Student: How does a minibinder cover a site made mostly of strands, where tyrosines, a tryptophan and leucines lie among charged side chains, while still satisfying the polar groups? The target is an RHS repeat protein from Segatella, possibly a single domain of it.

Target sequence: MIFCKRHIEYKGKDGVPVTLLWSYNYQCPVMKIVGATYNEMKSLSSYVALLGGRNYLPKSILQSIYDIVRNRACQTTAYVYGDRLNLSSVIEPNGYETRYSYDSEGRLESVEDYLGVLHEYSYNFKRK

Starting 64-residue binder: DRVLSDEEVYEALMEFFERVLRPLESRDPPQIRVLLETLRSMMEDVPGFSDYYRRILRRAARRR

Computed backbone of the complex, before any changes:
């Protein structure tokens, strides 16, 4: 399937609109908004229409849009990507962030939740 | 712009996860599980989601 220059919008179970914003040339979802349509999102920030076509999305730009969108009465989740477009963190509607770290070969090395609890993985049978 | 059907949403997100997972799937089952749980959280309120999610879990297990 080809992600042209289109956002994804659908209705949740109670008819509440859900909008998925994309970036990285429409390859990666970067934000899920429950409670707003795409047109409403565009009215909140001029950057919204430009996200999909960006080759790269700095976390600082995504964070600024996340902060603006949260000021409405909606639930917003941000998805941050790093090298090779691996998911590097998820920022939940309440602002809590879970971070994912990868080794030099791209394998998941650890997961750190919002409380700072670290879950580590070993790939040479040297699990701690 | 138009509202996508449930199936179109699922297929768009499956295409994304297959593309992102393909370079890594043969190496790292915990990484696959993290990404699939993220997919699950993106789509948990869409009807029919559990069937697509179960199918993807089977494919990920087969590819390792």
């Amino acid at each position: 399937m080809i992600f042209c220059k289109r956002h994804i919008e659908y209705k949740g179970k109670d008819g509440v609109p859900v909008t998925l914003l994309w970036s990285y040339n429409y390859q990666c979802p970067v934000m899920k908004i429950v409670g707003a349509t795409y047109n409403e999102m565009k009215s909140l920030s001029s950057y919204v229409a430009l996200l999909g076509g960006r080759n790269y999305l700095p976390k600082s730009i995504l964070q600024s849009i996340y902060d603006i969108v949260r000021n409405r009465a909606c639930q917003t989740t941000a998805y941050v990507y790093g090298d090779r477009l691996n998911l590097s963190s998820v920022i939940e509607p309440n602002g809590y962030e879970t971070r994912y770290s990868y080794d030099s070969e791209g394998r998941l090395e650890s997961v750190e939740d919002y409380l700072g609890v670290l879950h580590e993985y070993s790939y040479n049978f040297k699990r701690k | 712009d138009r509202v996508l059907s449930d199936e179109e949403v699922y297929e768009a997100l499956m295409e994304f996860f297959e593309r992102v997972l393909r370079p890594l799937e043969s190496r790292d089952p915990p990484q696959i599980r993290v990404l699939l749980e993220t997919l699950r959280s993106m789509m948990e309120d869409v009807p029919g989601f559990s069937d697509y999610y179960r199918r993807i879990l089977r494919r990920a297990a087969r590819r390792r």

Tutor: The binder rests its first two helices and nearby loops on that surface. Every structure and binding effect here is computed, not measured.

Student: What do Gln31Leu and Met42Gln do in trial 1?

Tutor: Predicted binding is weaker, so the start remains the parent. In the binder's second helix, Gln31 touches target Tyr102, while Met42 lies against target Pro29 and Tyr79. The variant cannot be placed reliably. A polar amide may suit that patch poorly, but either edit could be responsible.

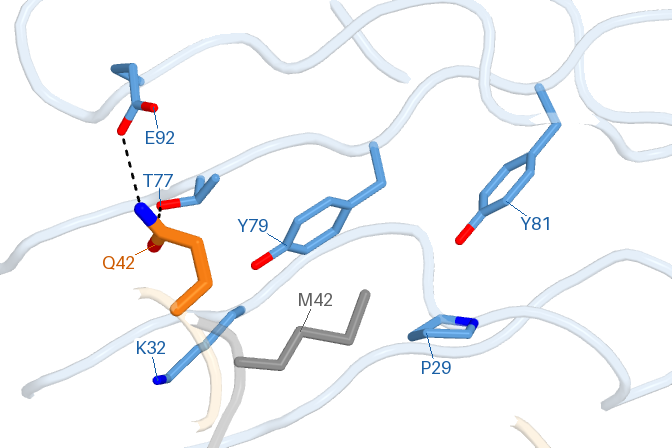
Met42Gln is shown with the old side chain gray, the new one orange, and target residues including Pro29 and Tyr79 blue. In every panel, a dashed line is a polar contact in that particular model; the discussion ignores those that don't recur across predictions.

Student: And Asp1Asn in trial 2?

Tutor: It scores above the parent and is carried forward. The binder's first residue loses its side-chain charge and trades a hydrogen bond with target His7 for contact with target Tyr38. Elsewhere, binder Ser41 gains a hydrogen bond to target Tyr79, so the benefit may be partly indirect.

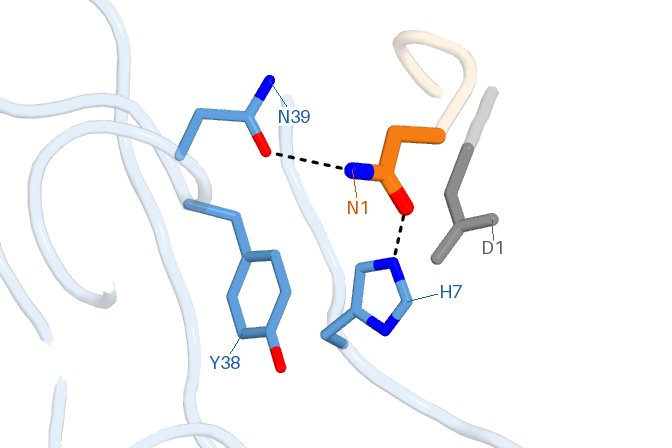
Asp1Asn is shown with target His7 and Tyr38.

Student: What about Leu13Arg in trial 3?

Tutor: The predicted effect is strongly negative. Leu13, in the binder's first helix, sits against target Leu20 and Trp22, and the variant has no dependable binding position. Burying a charge on those nonpolar groups is probably costly.

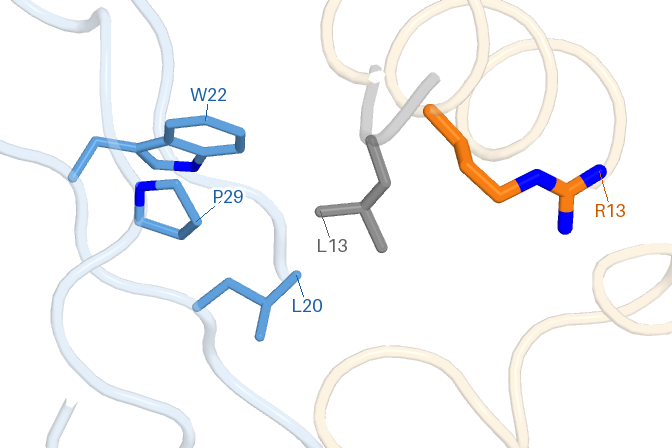
Leu13Arg is shown with target Leu20 and Trp22.

Student: How does Met42Val fare in trial 4?

Tutor: It scores far below the parent, and its placement is uncertain. Valine is nonpolar, but short and branched near the backbone, so it may not fit target Pro29 and Tyr79 as flexible methionine does.

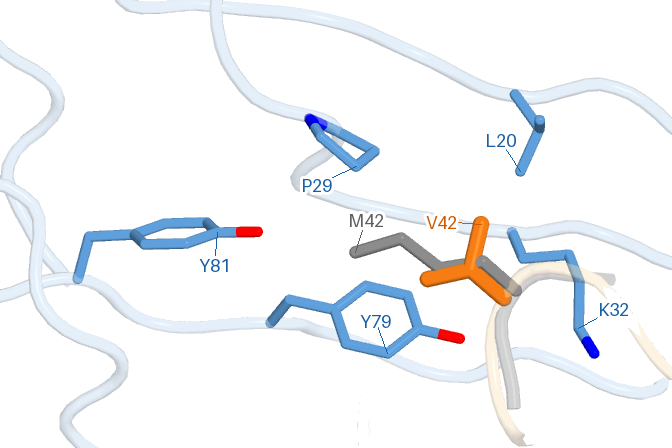
Met42Val is shown with target Pro29 and Tyr79.

Student: Trial 5 pairs Glu44Gln with Val46Asn. What happens?

Tutor: The modelled interaction gets much weaker. Binder Glu44 only grazes target Lys32, while Val46, in the following loop, rests on target Tyr10. Making that ring's partner polar may hurt, but the new contacts are uncertain and neither edit is tested alone.

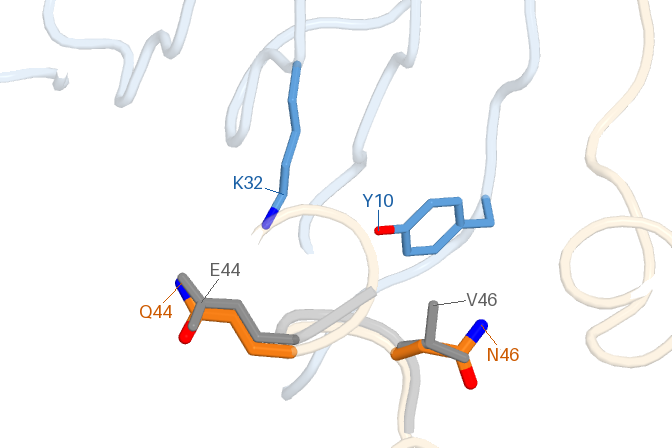
Glu44Gln and Val46Asn are shown with target Tyr10 and Lys32.

Student: And Leu4His in trial 6?

Tutor: Predicted binding is much stronger, and this becomes the parent. Like leucine, histidine in this loop touches target Ile8 and pairs backbone to backbone with target Glu9. It adds a hydrogen bond to that glutamate's backbone, which plausibly fastens the loop to the strand.

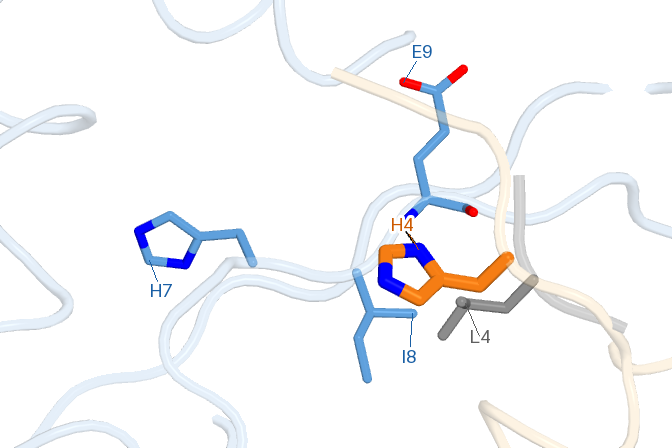
Leu4His is shown with target Ile8 and Glu9.

Student: What does Met42Ile do in trial 7?

Tutor: It has a large negative predicted effect. Isoleucine still touches target Pro29 and Tyr79 and adds Leu20, so the contacts alone don't explain it. Like valine, it branches at the beta carbon, which may suit neither the helix nor the available space.

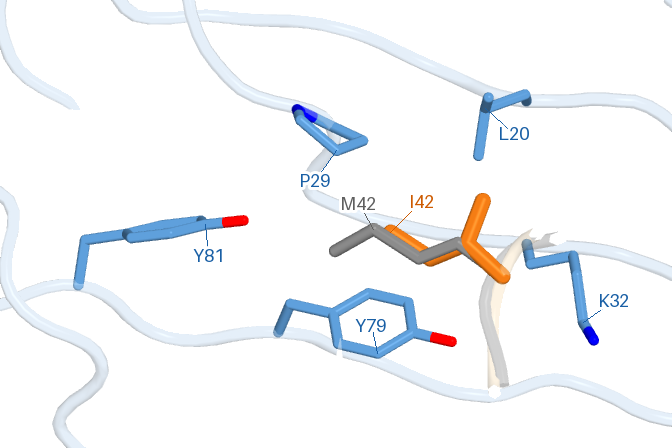
Met42Ile is shown with target Leu20, Pro29 and Tyr79.

Student: How about Arg27Ile in trial 8?

Tutor: It scores below the parent. Neither residue at this loop position holds a lasting contact with the target. Neighboring binder Asp28 loses its packing against target Arg107, hinting at an indirect effect on the loop.

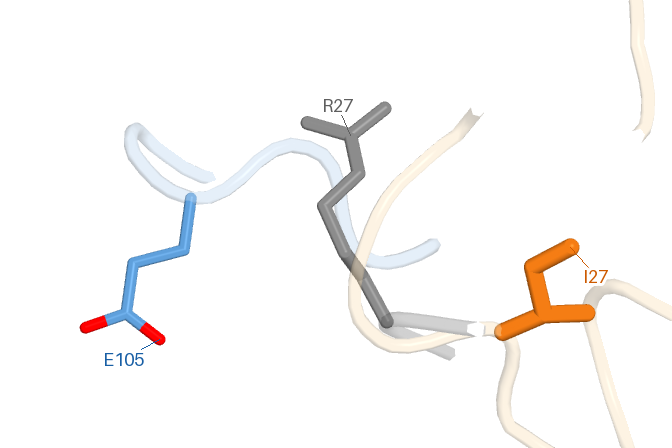
Arg27Ile is shown with target Glu105.

Student: Trial 9 combines Phe16Arg and Asp28Tyr. What follows?

Tutor: Predicted binding is far weaker. Phe16, in the binder's first helix, nestles among target Trp22, Cys28, Pro29 and Tyr81. Arginine keeps only Trp22 of these, adding a hydrogen bond to the backbone of target Gln27. Binder Tyr28 still touches target Arg107 but lacks aspartate's hydrogen bonds to target Tyr123 and the Leu108 backbone. Either loss could matter.

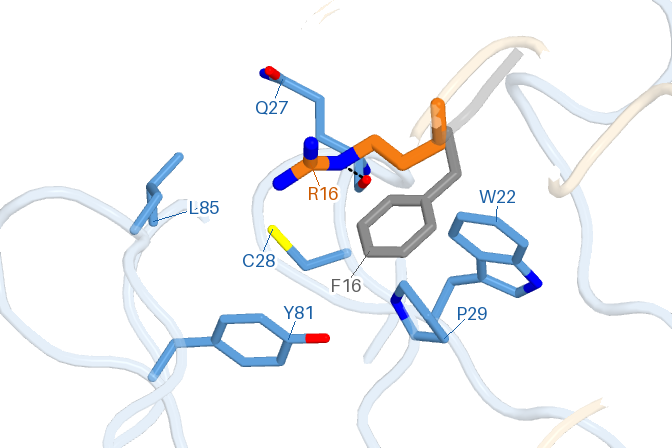
Phe16Arg is shown with target Trp22, Gln27, Cys28, Pro29 and Tyr81.

Student: And Gln31Met in trial 10?

Tutor: Predicted binding is about unchanged, so the parent stays. Both side chains touch target Tyr102. Methionine gives up a hydrogen bond to the backbone of target Gly106, which suggests that bond is dispensable or compensated.

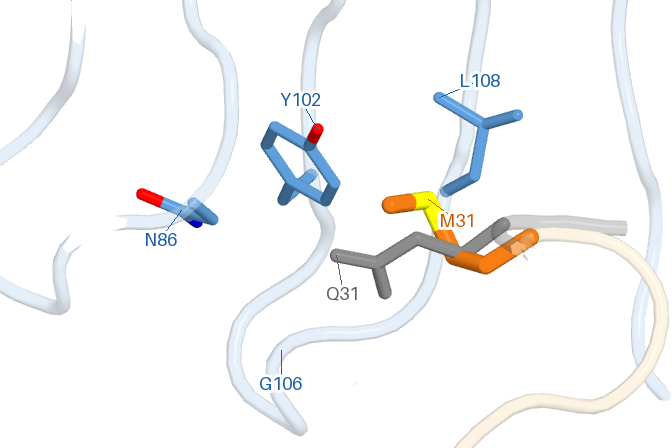
Gln31Met is shown with target Tyr102 and Gly106.

Student: What comes of Asp45Ser in trial 11?

Tutor: The modelled interaction gets weaker. Asp45, in the loop after the binder's second helix, forms a salt bridge with target Lys32. Neutral serine touches target Tyr10 instead, probably a poor exchange for the charge pair.

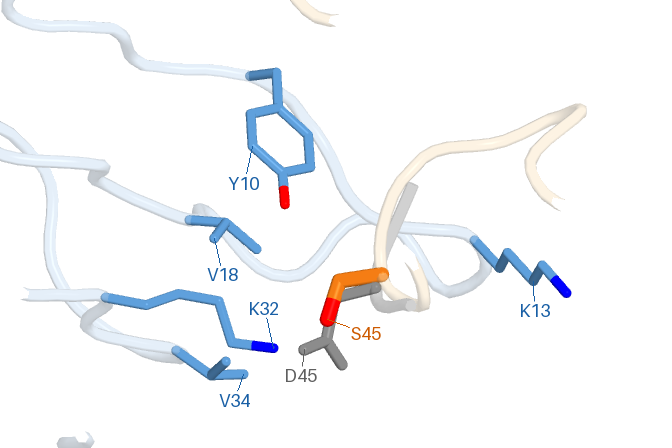
Asp45Ser is shown with target Tyr10 and Lys32.

Student: What about Glu15Asp with Arg19Lys in trial 12?

Tutor: The pair scores about level with the parent and is not kept. Both first-helix positions retain their charge but lose contact with target Phe3, so that packing seems to contribute little.

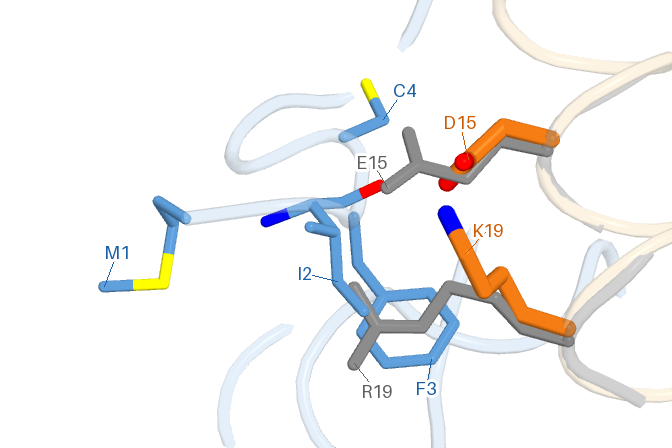
Glu15Asp and Arg19Lys are shown with target Ile2 and Phe3.

Student: And Phe49Trp in trial 13?

Tutor: The predicted effect is roughly neutral, and phenylalanine stays. From the binder's third helix, either ring merely brushes target Lys13, so the extra bulk apparently has little to engage.

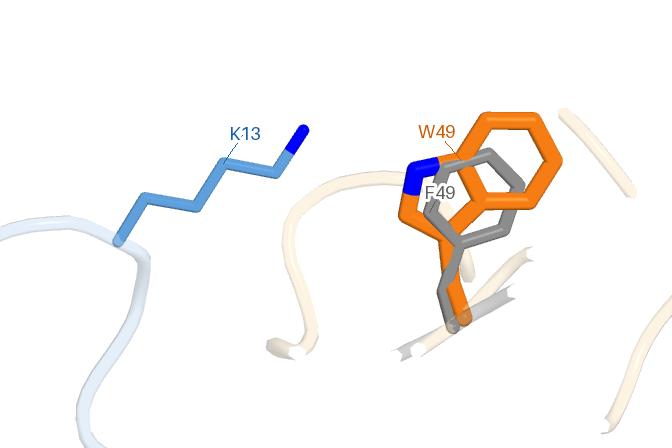
Phe49Trp is shown with target Lys13.

Student: Trial 14 brings Leu13Tyr and Leu35Phe. How does it compare?

Tutor: The modelled interaction is much the same, so neither is kept. Binder position 13 shifts from target Trp22 to Leu20, while Phe35 in the second helix reaches target Leu87, where leucine had no stable partner. Both rings may be tolerated, or their effects may cancel.

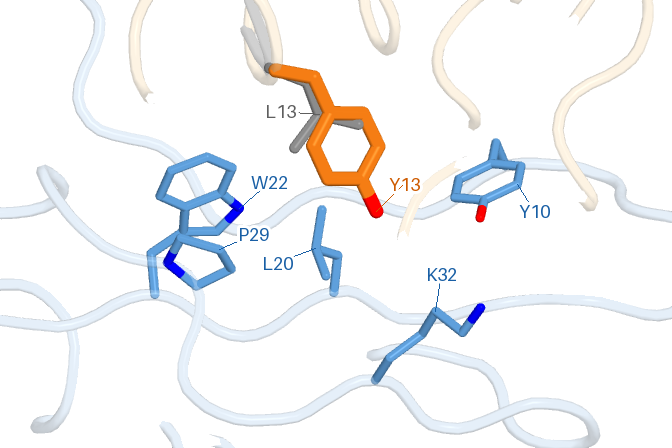
Leu13Tyr is shown with target Leu20 and Trp22.

Student: What do Leu24Trp and Val46Leu do in trial 15?

Tutor: The predicted effect is positive, and both loop edits enter the parent. Binder Trp24 loses leucine's contact with target Asn86 without finding a steady replacement, and Leu46 stays on target Tyr10. The longer leucine might cover that ring better, but the contacts don't settle which edit helps.

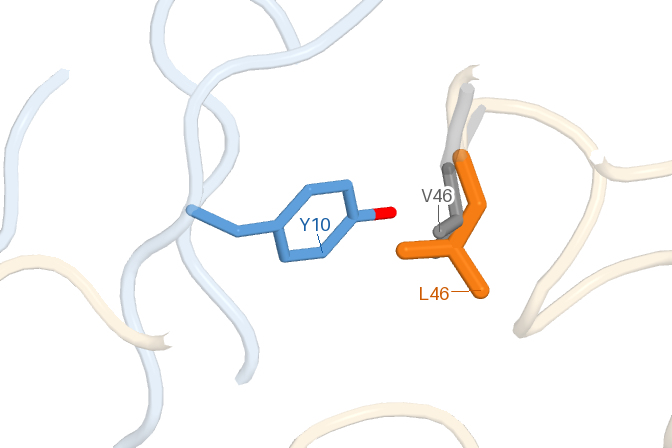
Val46Leu is shown with target Tyr10.

Student: And Ser41Asp with Asp45Glu in trial 16?

Tutor: Together they score below the parent. Binder Glu45 keeps the salt bridge to target Lys32 and adds contacts with target Tyr10, Lys13 and Val18. In the second helix, Asp41 loses serine's hydrogen bond and packing with target Tyr79. That loss may outweigh the gains, though the edits are not separated.

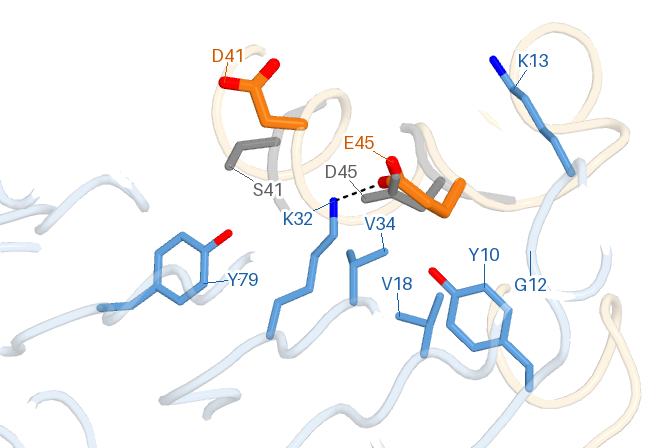
Ser41Asp and Asp45Glu are shown with target Tyr10, Lys32 and Tyr79.

Student: Which design comes out best overall?

Tutor: The one from trial 15, carrying Asp1Asn, Leu4His, Leu24Trp and Val46Leu. Its predicted binding is far stronger than the start's, and its interface is modelled with confidence.

Final sequence: NRVHSDEEVYEALMEFFERVLRPWESRDPPQIRVLLETLRSMMEDLPGFSDYYRRILRRAARRR

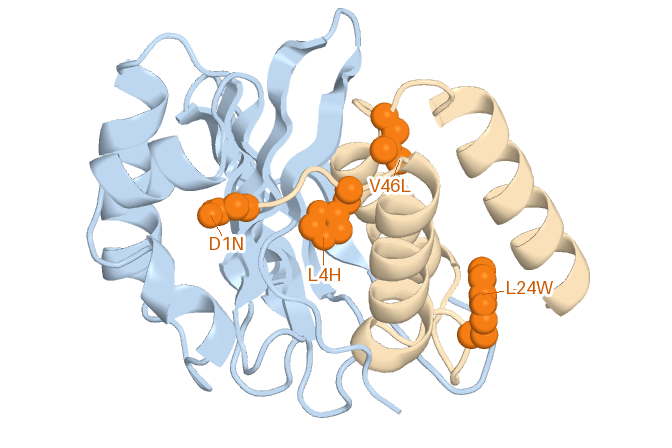
The whole final complex is shown with the target pale blue, the binder pale orange, and side chains that differ from the start as orange spheres.

Student: So what does this target want from a binder?

Tutor: The predictions favor a nonpolar center, with binder Leu13 on target Leu20 and Trp22, binder Phe16 among target Trp22, Pro29 and Tyr81, and unbranched Met42 against target Pro29 and Tyr79. Around it, they favor binder His4 bonding to the backbone of target Glu9 and an acidic residue at binder position 45 facing target Lys32, with asparagine preferred over aspartate at position 1. Paired edits suggest, less firmly, keeping binder Ser41 beside target Tyr79 and a nonpolar residue at position 46 on target Tyr10.

On the binder, the predictions argue against arginine at 13 and possibly 16, beta-branched residues at 42, isoleucine at 27 and serine at 45. Extra contacts alone do not ensure stronger predicted binding.